A minibinder on the strand edge of HypA/HybF

The surface that the binder covered on the hydrogenase nickel incorporation protein HypA/HybF centred on an exposed strand edge, where hydrophobic side chains lay among glutamates and lysines, and extended toward the N-terminal helix. The 91-residue minibinder met it chiefly with its second helix and fourth strand.

The target sequence was: MHETVIARRIIDDAQKKAGKGGEIESIILDVGELGPIHDHELREILETLTKWKIKIKEIKAKAKCNCGHSGHPKVLERGHEFCLYVCEKCGKVPKLYEGGDIRIRQVTVKKAKKVKN

The starting binder was: NEEFRIIELENGDIIIFLKIKSEKSAKRKTRAIAKLDPRLGRILARLLLKLLKYSKNKEGYGIYVQIISGHIRLQPADGNKPPKQPPAVAQ

Computed backbone of the complex, before any changes:
Amino acid sequence: MHETVIARRIIDDAQKKAGKGGEIESIILDVGELGPIHDHELREILETLTKWKIKIKEIKAKAKCNCGHSGHPKVLERGHEFCLYVCEKCGKVPKLYEGGDIRIRQVTVKKAKKVKN
Amino acid sequence: NEEFRIIELENGDIIIFLKIKSEKSAKRKTRAIAKLDPRLGRILARLLLKLLKYSKNKEGYGIYVQIISGHIRLQPADGNKPPKQPPAVAQ
């Protein structure tokens, strides 16, 4: 399931942010509107895999095309396993600069643990 | 000038770079060397056909086909670099 793999990547990245031995209490995620996973799916998997408090903020899609047009792209089709979007002006695939990925906005750590060396 | 590349990332994701020609003179042939799950392959083929039918631009342009854990997303080509993995840590 791609949701589980995405969630594990988020967990790994959050742990890197918290530092080795850091115990995470909560996380705030920016989840792109046109990203690889819907908000509710990501929340469910993260709640299954962690005991963290999960807060998700949806980020609306904004794209810029090489033709110069910018704004919300036209979504031609979206399913569970894909999202196809294009520039409304020229029909090329534009560059999403917002709303296409998942970003960790904040990681809250309960307290630092000492690493014995 | 590469028209077709397959890049396998360390985590097993596959990035396929394709150059789409929507002009009447697009004669190039690219061999598909990607090994895709047949279900995802059918989806990809359908999406590429839909993109070609919608294209209003006669010039060729490059795209990346990103397949992350079974999710297909098209992105504009940005040199030879694969698209970044989700997500990034920010504070």

All structures were computed, and the effect of each substitution was inferred from a prediction of the interface, not measured. Each step altered the incumbent, the best design so far, and was judged against it. Substitutions always refer to the binder.

The first step combined His71Phe, Arg73Thr and Ala90Ile. On the fourth strand, His71 lay against target Pro36, Glu81 and Phe82, and Arg73 touched target Tyr85 and hydrogen-bonded to the backbone of target Gly100. Ala90, in the tail, had no steady partner. With these substitutions, predicted affinity rose, and the variant became the incumbent. Phe71 added target Gly35 to the histidine's contacts, Thr73 gave up the arginine's, and Ile90 settled on target Ile6, Arg9 and Ile10 while its neighbours formed backbone hydrogen bonds with target Ile102. Nonpolar burial and an anchored tail probably helped, although no substitution was isolated.

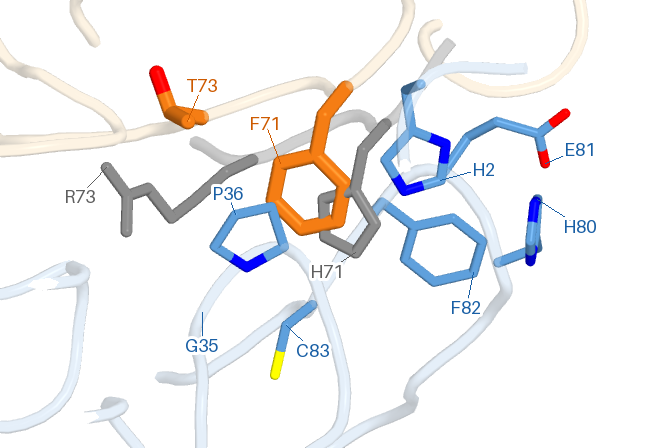
His71Phe and Arg73Thr near target Gly35, Pro36, Glu81 and Phe82, with old side chains gray, new ones orange and target residues blue. The close-ups each come from a single predicted structure, whose polar contacts are dashed; the text goes by what most predictions agree on, which may be fewer bonds.

The second step introduced Lys50Tyr, Leu51Gln and Gln75Asn. On the second helix, Lys50 formed a salt bridge with target Glu77 and leaned on target Leu84, while Leu51 touched target Leu84 and Val93. Gln75, on the fourth strand, grazed target Val93 and Pro94. Modelled affinity was severely compromised, and the binder could not be placed reliably. Losing a charge pair while making a hydrophobic contact polar may have been responsible.

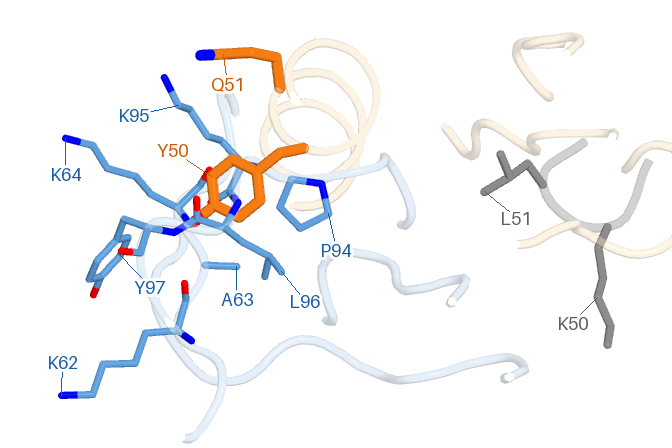
Lys50Tyr and Leu51Gln, overlaid on the earlier pose, with target Lys62, Pro94, Lys95 and Leu96.

The third step made Phe71Glu alone, replacing the ring that rested on target Gly35, Pro36, Glu81 and Phe82. Predicted affinity worsened greatly, and no dependable arrangement emerged. Glutamate presumably gave up nonpolar packing and brought a like charge close to target Glu81.

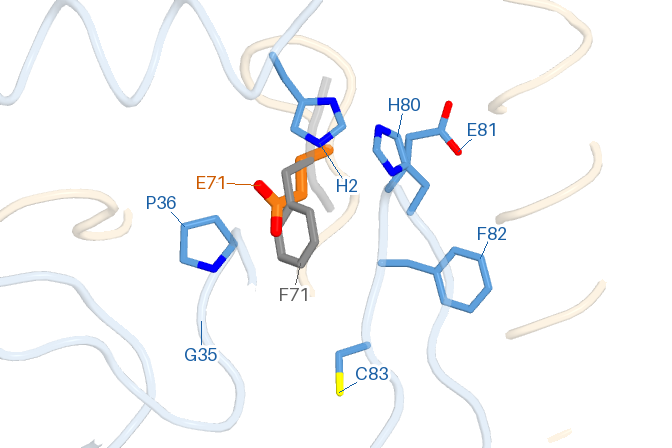
Phe71Glu with target Gly35, Pro36, Glu81 and Phe82.

The fourth step joined Lys50Met, Glu59Arg and Gly70Glu. Lys50 paired with target Glu77, while the loop residues Glu59 and Gly70 brushed target Lys92 and Glu81, respectively. The prediction flagged affinity as sharply down and left the binder's position uncertain. Methionine could not keep the salt bridge, and the new glutamate may have repelled target Glu81.

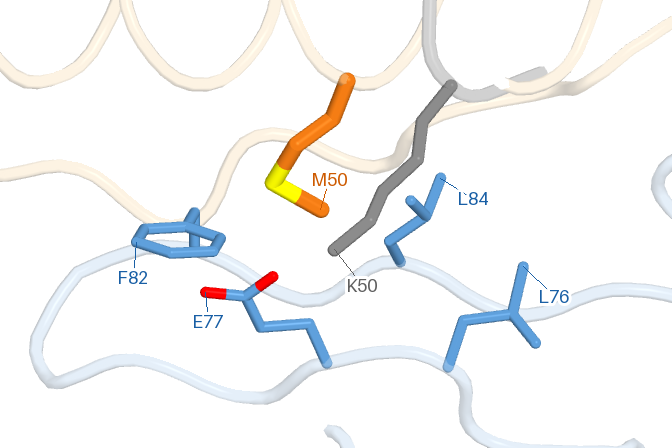
Lys50Met with target Leu76, Glu77, Phe82 and Leu84.

The fifth step made Ala26Val, at a first-helix position with no steady target contact. When the binder carried valine, its expected affinity rose, and this design became the incumbent. Val26 made no steady contact either. Elsewhere, binder Lys50 reached target Leu76, binder Ser69 hydrogen-bonded to target Arg9 and binder Phe71 met target Cys83, while some packing on target Glu81 and Val93 lapsed. The benefit was probably indirect, perhaps through the binder's internal packing.

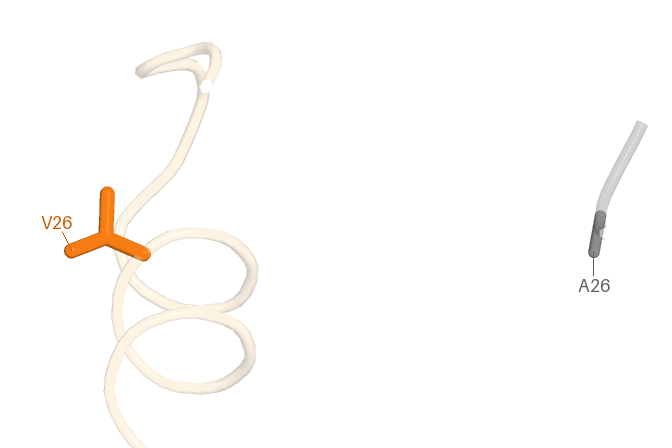
Ala26Val, with the old binder overlaid on the new pose and no target residue close enough to draw.

The sixth step brought Arg39Phe, Gln75Met and Pro76Ser. Arg39, on the second helix, formed a salt bridge with target Glu81. Gln75 skimmed target Tyr85, Val93 and Lys95, and Pro76 rested on target Pro94 and Lys95. Computed affinity dropped into a much weaker class, with no trustworthy placement. The loss of the charge pair and of proline's rigid packing were both plausible causes.

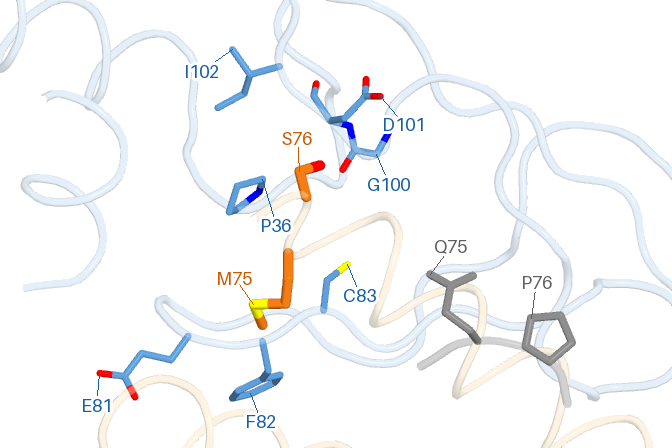
Pro76Ser and Gln75Met, overlaid on the earlier pose, with target Pro36, Glu81, Phe82 and Ile102.

The seventh step altered the second helix with Ile43Ala, Leu47Ala and Tyr54Trp. Ile43 touched target Phe82, Leu47 touched target Phe82 and Leu84, and Tyr54 lay on target Lys74 and Leu76. Predicted affinity became far worse. Trp54 kept the tyrosine's partners and both alanines still reached target Phe82, but Ala47 missed target Leu84, and binder Ile72 lost its backbone bond to target Cys83. The shorter side chains probably covered the hydrophobic patch too thinly.

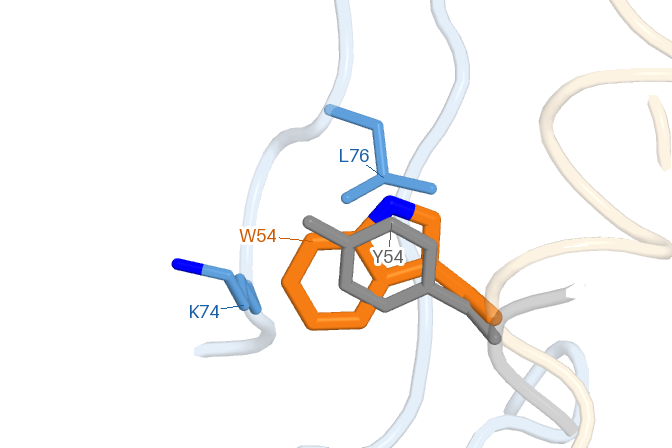
Tyr54Trp with target Lys74 and Leu76.

The eighth step combined Tyr54Val, Ser69Ala and Pro86Ala. Tyr54 lay on target Lys74 and Leu76; in the loops, Ser69 hydrogen-bonded to target Arg9 and Pro86 had no steady partner. Modelled affinity registered a rise, and all three passed into the incumbent. Val54 packed against target Leu76 and Gly91, Ala69 met target Val5 and Ile6, and binder Asp13 gained a salt bridge with target Arg9. Compact nonpolar groups seemed to suit both sites, although their contributions could not be separated.

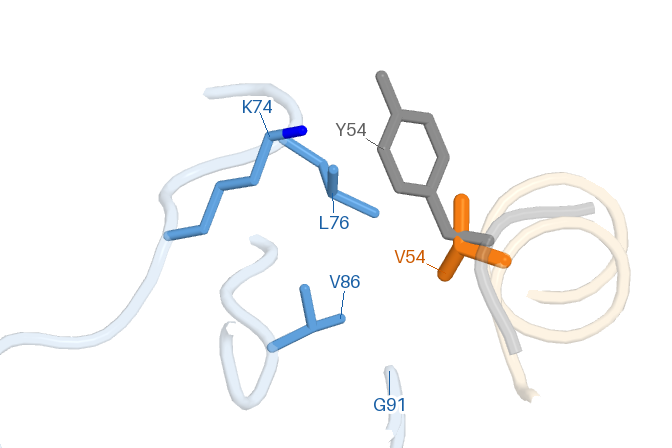
Tyr54Val with target Lys74, Leu76, Val86 and Gly91.

The ninth step made the loop substitutions Ser55Gln, Asp78Glu and Val89Ile. Ser55 grazed target Cys90, Gly91 and Lys92, and Asp78 had no steady contact. Val89 touched target Pro36 and paired its backbone with target Ile102. With these changes, expected affinity fell steeply. The complex was too uncertain for its contacts to supply a reason.

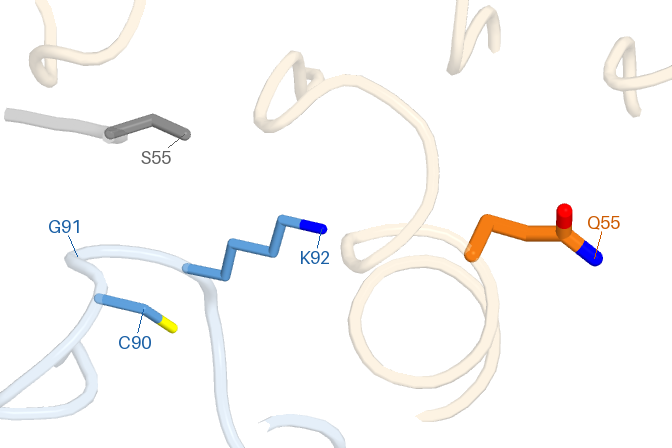
Ser55Gln, overlaid on the earlier pose, with target Cys90, Gly91 and Lys92.

The tenth step made Val89Ile alone, at the valine adjoining target Pro36 and Ile102. Predicted affinity was essentially unaltered, and the incumbent stayed. Ile89 packed against target Ile102 in place of the valine's interactions, suggesting a roughly even exchange.

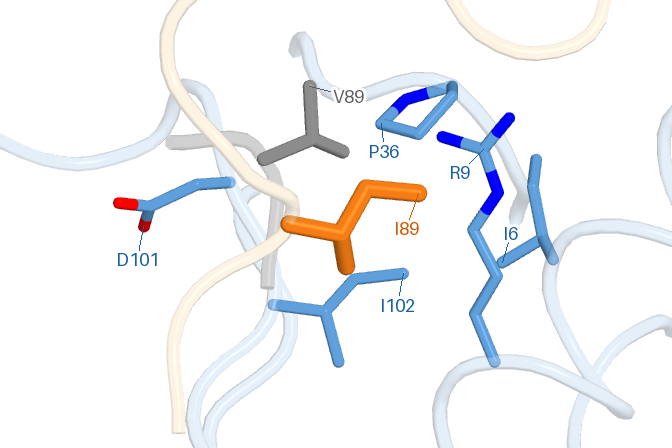
Val89Ile with target Ile6, Arg9, Pro36, Asp101 and Ile102.

The eleventh step grouped Glu2Lys, Asp78Glu and Val89Ile. Of the old residues, only Val89 steadily touched the target, at Pro36 and Ile102. Computed affinity worsened greatly. Lys2 found no partner, Glu78 brushed target Asn66, and Ile89 met target Ile6 while keeping its backbone bond. Losses elsewhere included the salt bridge to target Arg9 and a hydrogen bond to target Lys89. Suspicion fell on Asp78Glu, shared with the ninth step, but it was never tested alone.

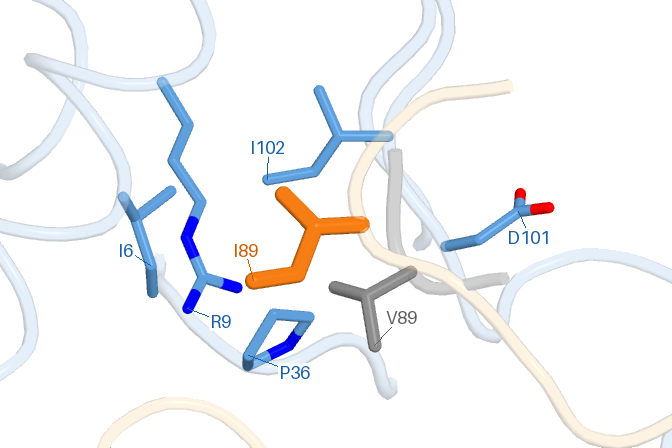
Val89Ile beside target Ile6, Pro36 and Ile102.

The twelfth step introduced Asp13Glu, Ser55Lys and Leu74Tyr. Asp13, on the second strand, paired with target Arg9, and Ser55 lay near target Lys92. Leu74 packed against target Leu84 and Val93 and made a backbone hydrogen bond to target Tyr85. The prediction marked affinity far down and gave no reliable orientation. Tyrosine may have crowded the strand interface, and the new lysine may have repelled target Lys92.

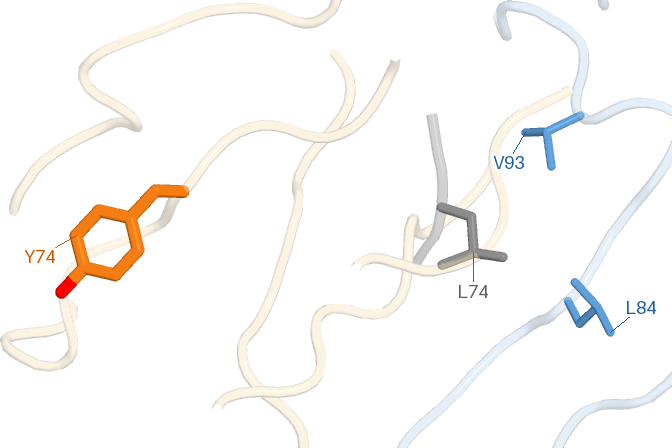
Leu74Tyr, overlaid on the earlier pose, with target Leu84 and Val93.

The thirteenth step joined Lys50Arg, Tyr61Gln and Ile63Leu. Lys50 engaged target Leu76, Glu77 and Leu84; on the third strand, Tyr61 touched target Lys92 and Ile63 grazed target Val93. When the binder carried all three, modelled affinity held about steady, and the incumbent remained. Arg50 kept the salt bridge and hydrogen-bonded to the backbone of target Leu76. Gln61 bonded to the backbone of target Val93, a residue that Leu63 also packed against. Conserving the positive charge probably helped make the set tolerable, but the added hydrogen bonds brought no net gain.

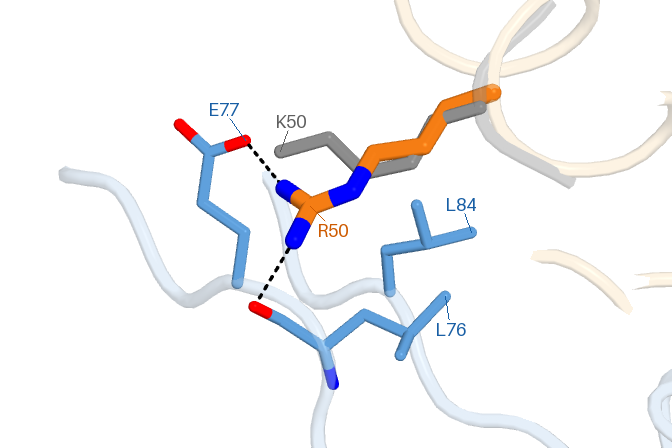
Lys50Arg with target Leu76, Glu77 and Leu84.

The fourteenth step brought Ala69Ser, Ile72Pro and Ile90Leu. Ala69 touched target Val5 and Ile6, and Ile90 touched target Arg9 and Ile10. Ile72 lay on target Phe82 and paired its backbone with target Glu81 and Cys83. Expected affinity was badly compromised, and no convincing complex emerged. Proline, which lacks the amide hydrogen used in strand pairing, was the likeliest cause.

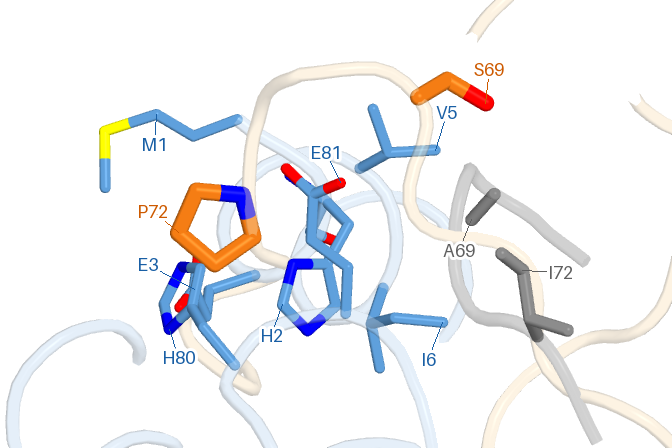
Ile72Pro and Ala69Ser, overlaid on the earlier pose, with target His2, Val5, Ile6 and Glu81.

The fifteenth step made Gln85Glu, at a tail position without a steady target partner. Predicted affinity was roughly maintained, and the incumbent was kept. Glu85 also stayed free of the target, which probably explained why its charge mattered little.

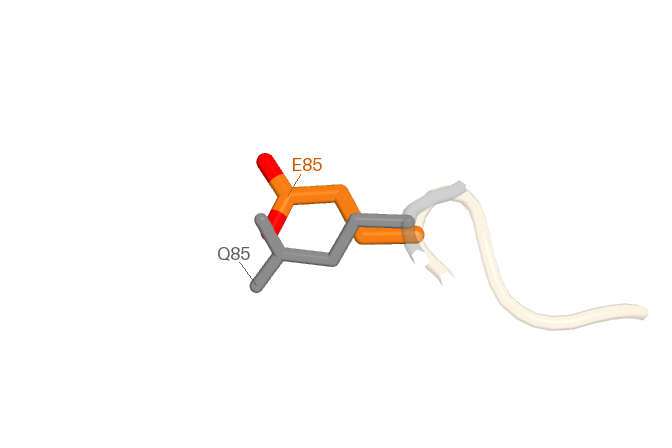
Gln85Glu, with no target residue close enough to draw.

The sixteenth step combined Leu47Met, Ala69Pro and Gln75Lys. Leu47 covered target Phe82 and Leu84, Ala69 met target Val5 and Ile6, and Gln75 hydrogen-bonded to target Tyr85. Computed affinity registered a large fall. Met47 retained the leucine's partners, but Pro69 only skimmed the target's N-terminal helix, Lys75 lost the hydrogen bond, and binder Ile72 left target Phe82. These losses apparently outweighed new contacts elsewhere.

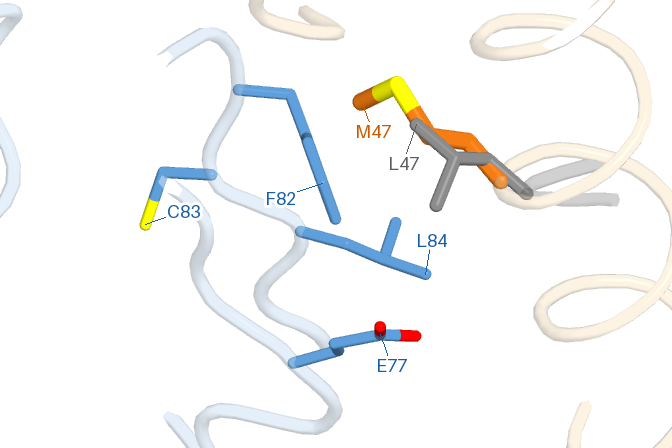
Leu47Met with target Glu77, Phe82, Cys83 and Leu84.

The seventeenth step introduced Arg39Glu, Leu51Phe and Thr73Leu. Arg39 paired with target Glu81, Leu51 rested on target Val93, and Thr73 grazed target Cys83. With this set, predicted affinity fell sharply, and the binder's placement became doubtful. Charge reversal probably turned attraction to target Glu81 into repulsion, although the two bulkier side chains could also have contributed.

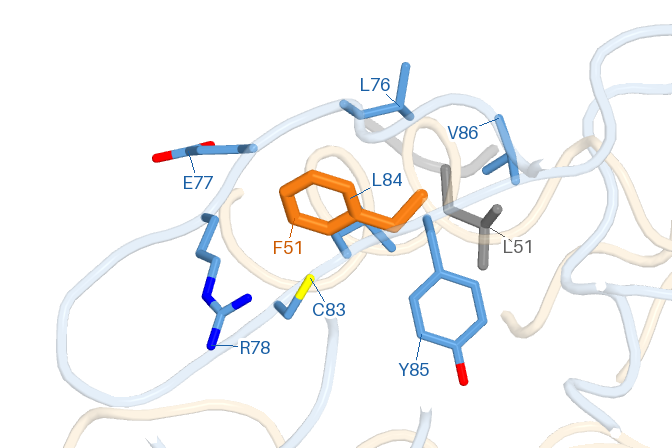
Leu51Phe, overlaid on the earlier pose, with target Leu76, Leu84, Tyr85 and Val86.

The eighteenth step joined Leu47Glu, Leu51Tyr and Val89Phe. Leu47 touched target Phe82 and Leu84, Leu51 touched target Val93, and Val89 adjoined target Pro36 and Ile102. Modelled affinity was heavily compromised, with no dependable geometry. A carboxylate would be costly to bury on the hydrophobic patch, and the two rings may have been too large for their sites.

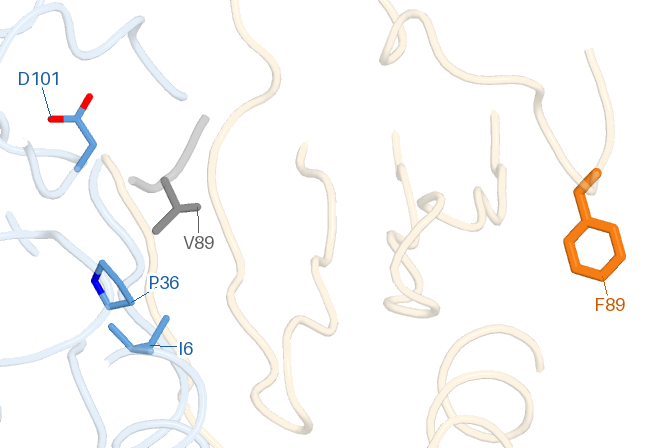
Val89Phe, overlaid on the earlier pose, with target Ile6, Pro36 and Asp101.

The best design was therefore the incumbent from the eighth step, carrying Ala26Val, Tyr54Val, Ser69Ala, His71Phe, Arg73Thr, Pro86Ala and Ala90Ile. Its interface was modelled with confidence, and its predicted binding was far better than that of the starting design.

Its sequence was: NEEFRIIELENGDIIIFLKIKSEKSVKRKTRAIAKLDPRLGRILARLLLKLLKVSKNKEGYGIYVQIIAGFITLQPADGNKPPKQAPAVIQ

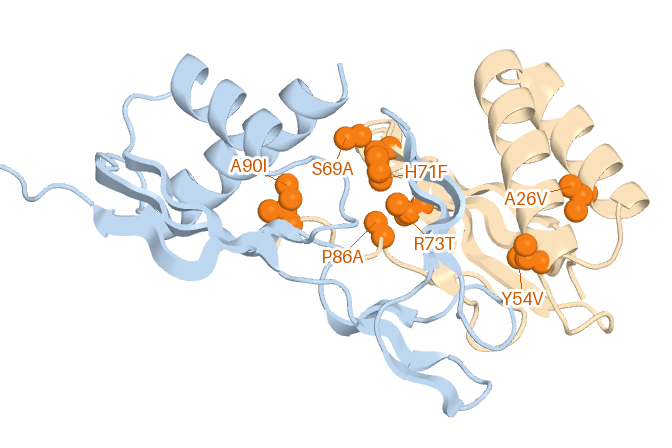
The final complex, with the target pale blue, the binder pale orange and side chains that differ from the start as orange spheres.

Against this target, the predictions favored a binder strand paired with target Glu81 and Cys83 through binder Ile72, flanked by a nonpolar ring at position 71 and leucine at 74. On the binder's second helix they favored substantial aliphatic side chains at 43, 47 and 51, facing target Phe82, Leu84 and Val93, a compact one at 54, and positive charges at 39 and 50, opposite target Glu81 and Glu77. Alanine at binder position 69 and isoleucine at 90 extended the interface onto the target's N-terminal helix, while the tail paired with target Ile102. Valine at binder position 26 was favored without direct contact.

The predictions most clearly disfavored glutamate at binder position 71. With less certainty, because the substitutions came in groups, they also argued against removing either positive charge, placing proline at 69 or 72, shrinking or charging the helix's hydrophobic face, putting aromatic bulk at 51 or 74, and lengthening binder Asp78 to glutamate.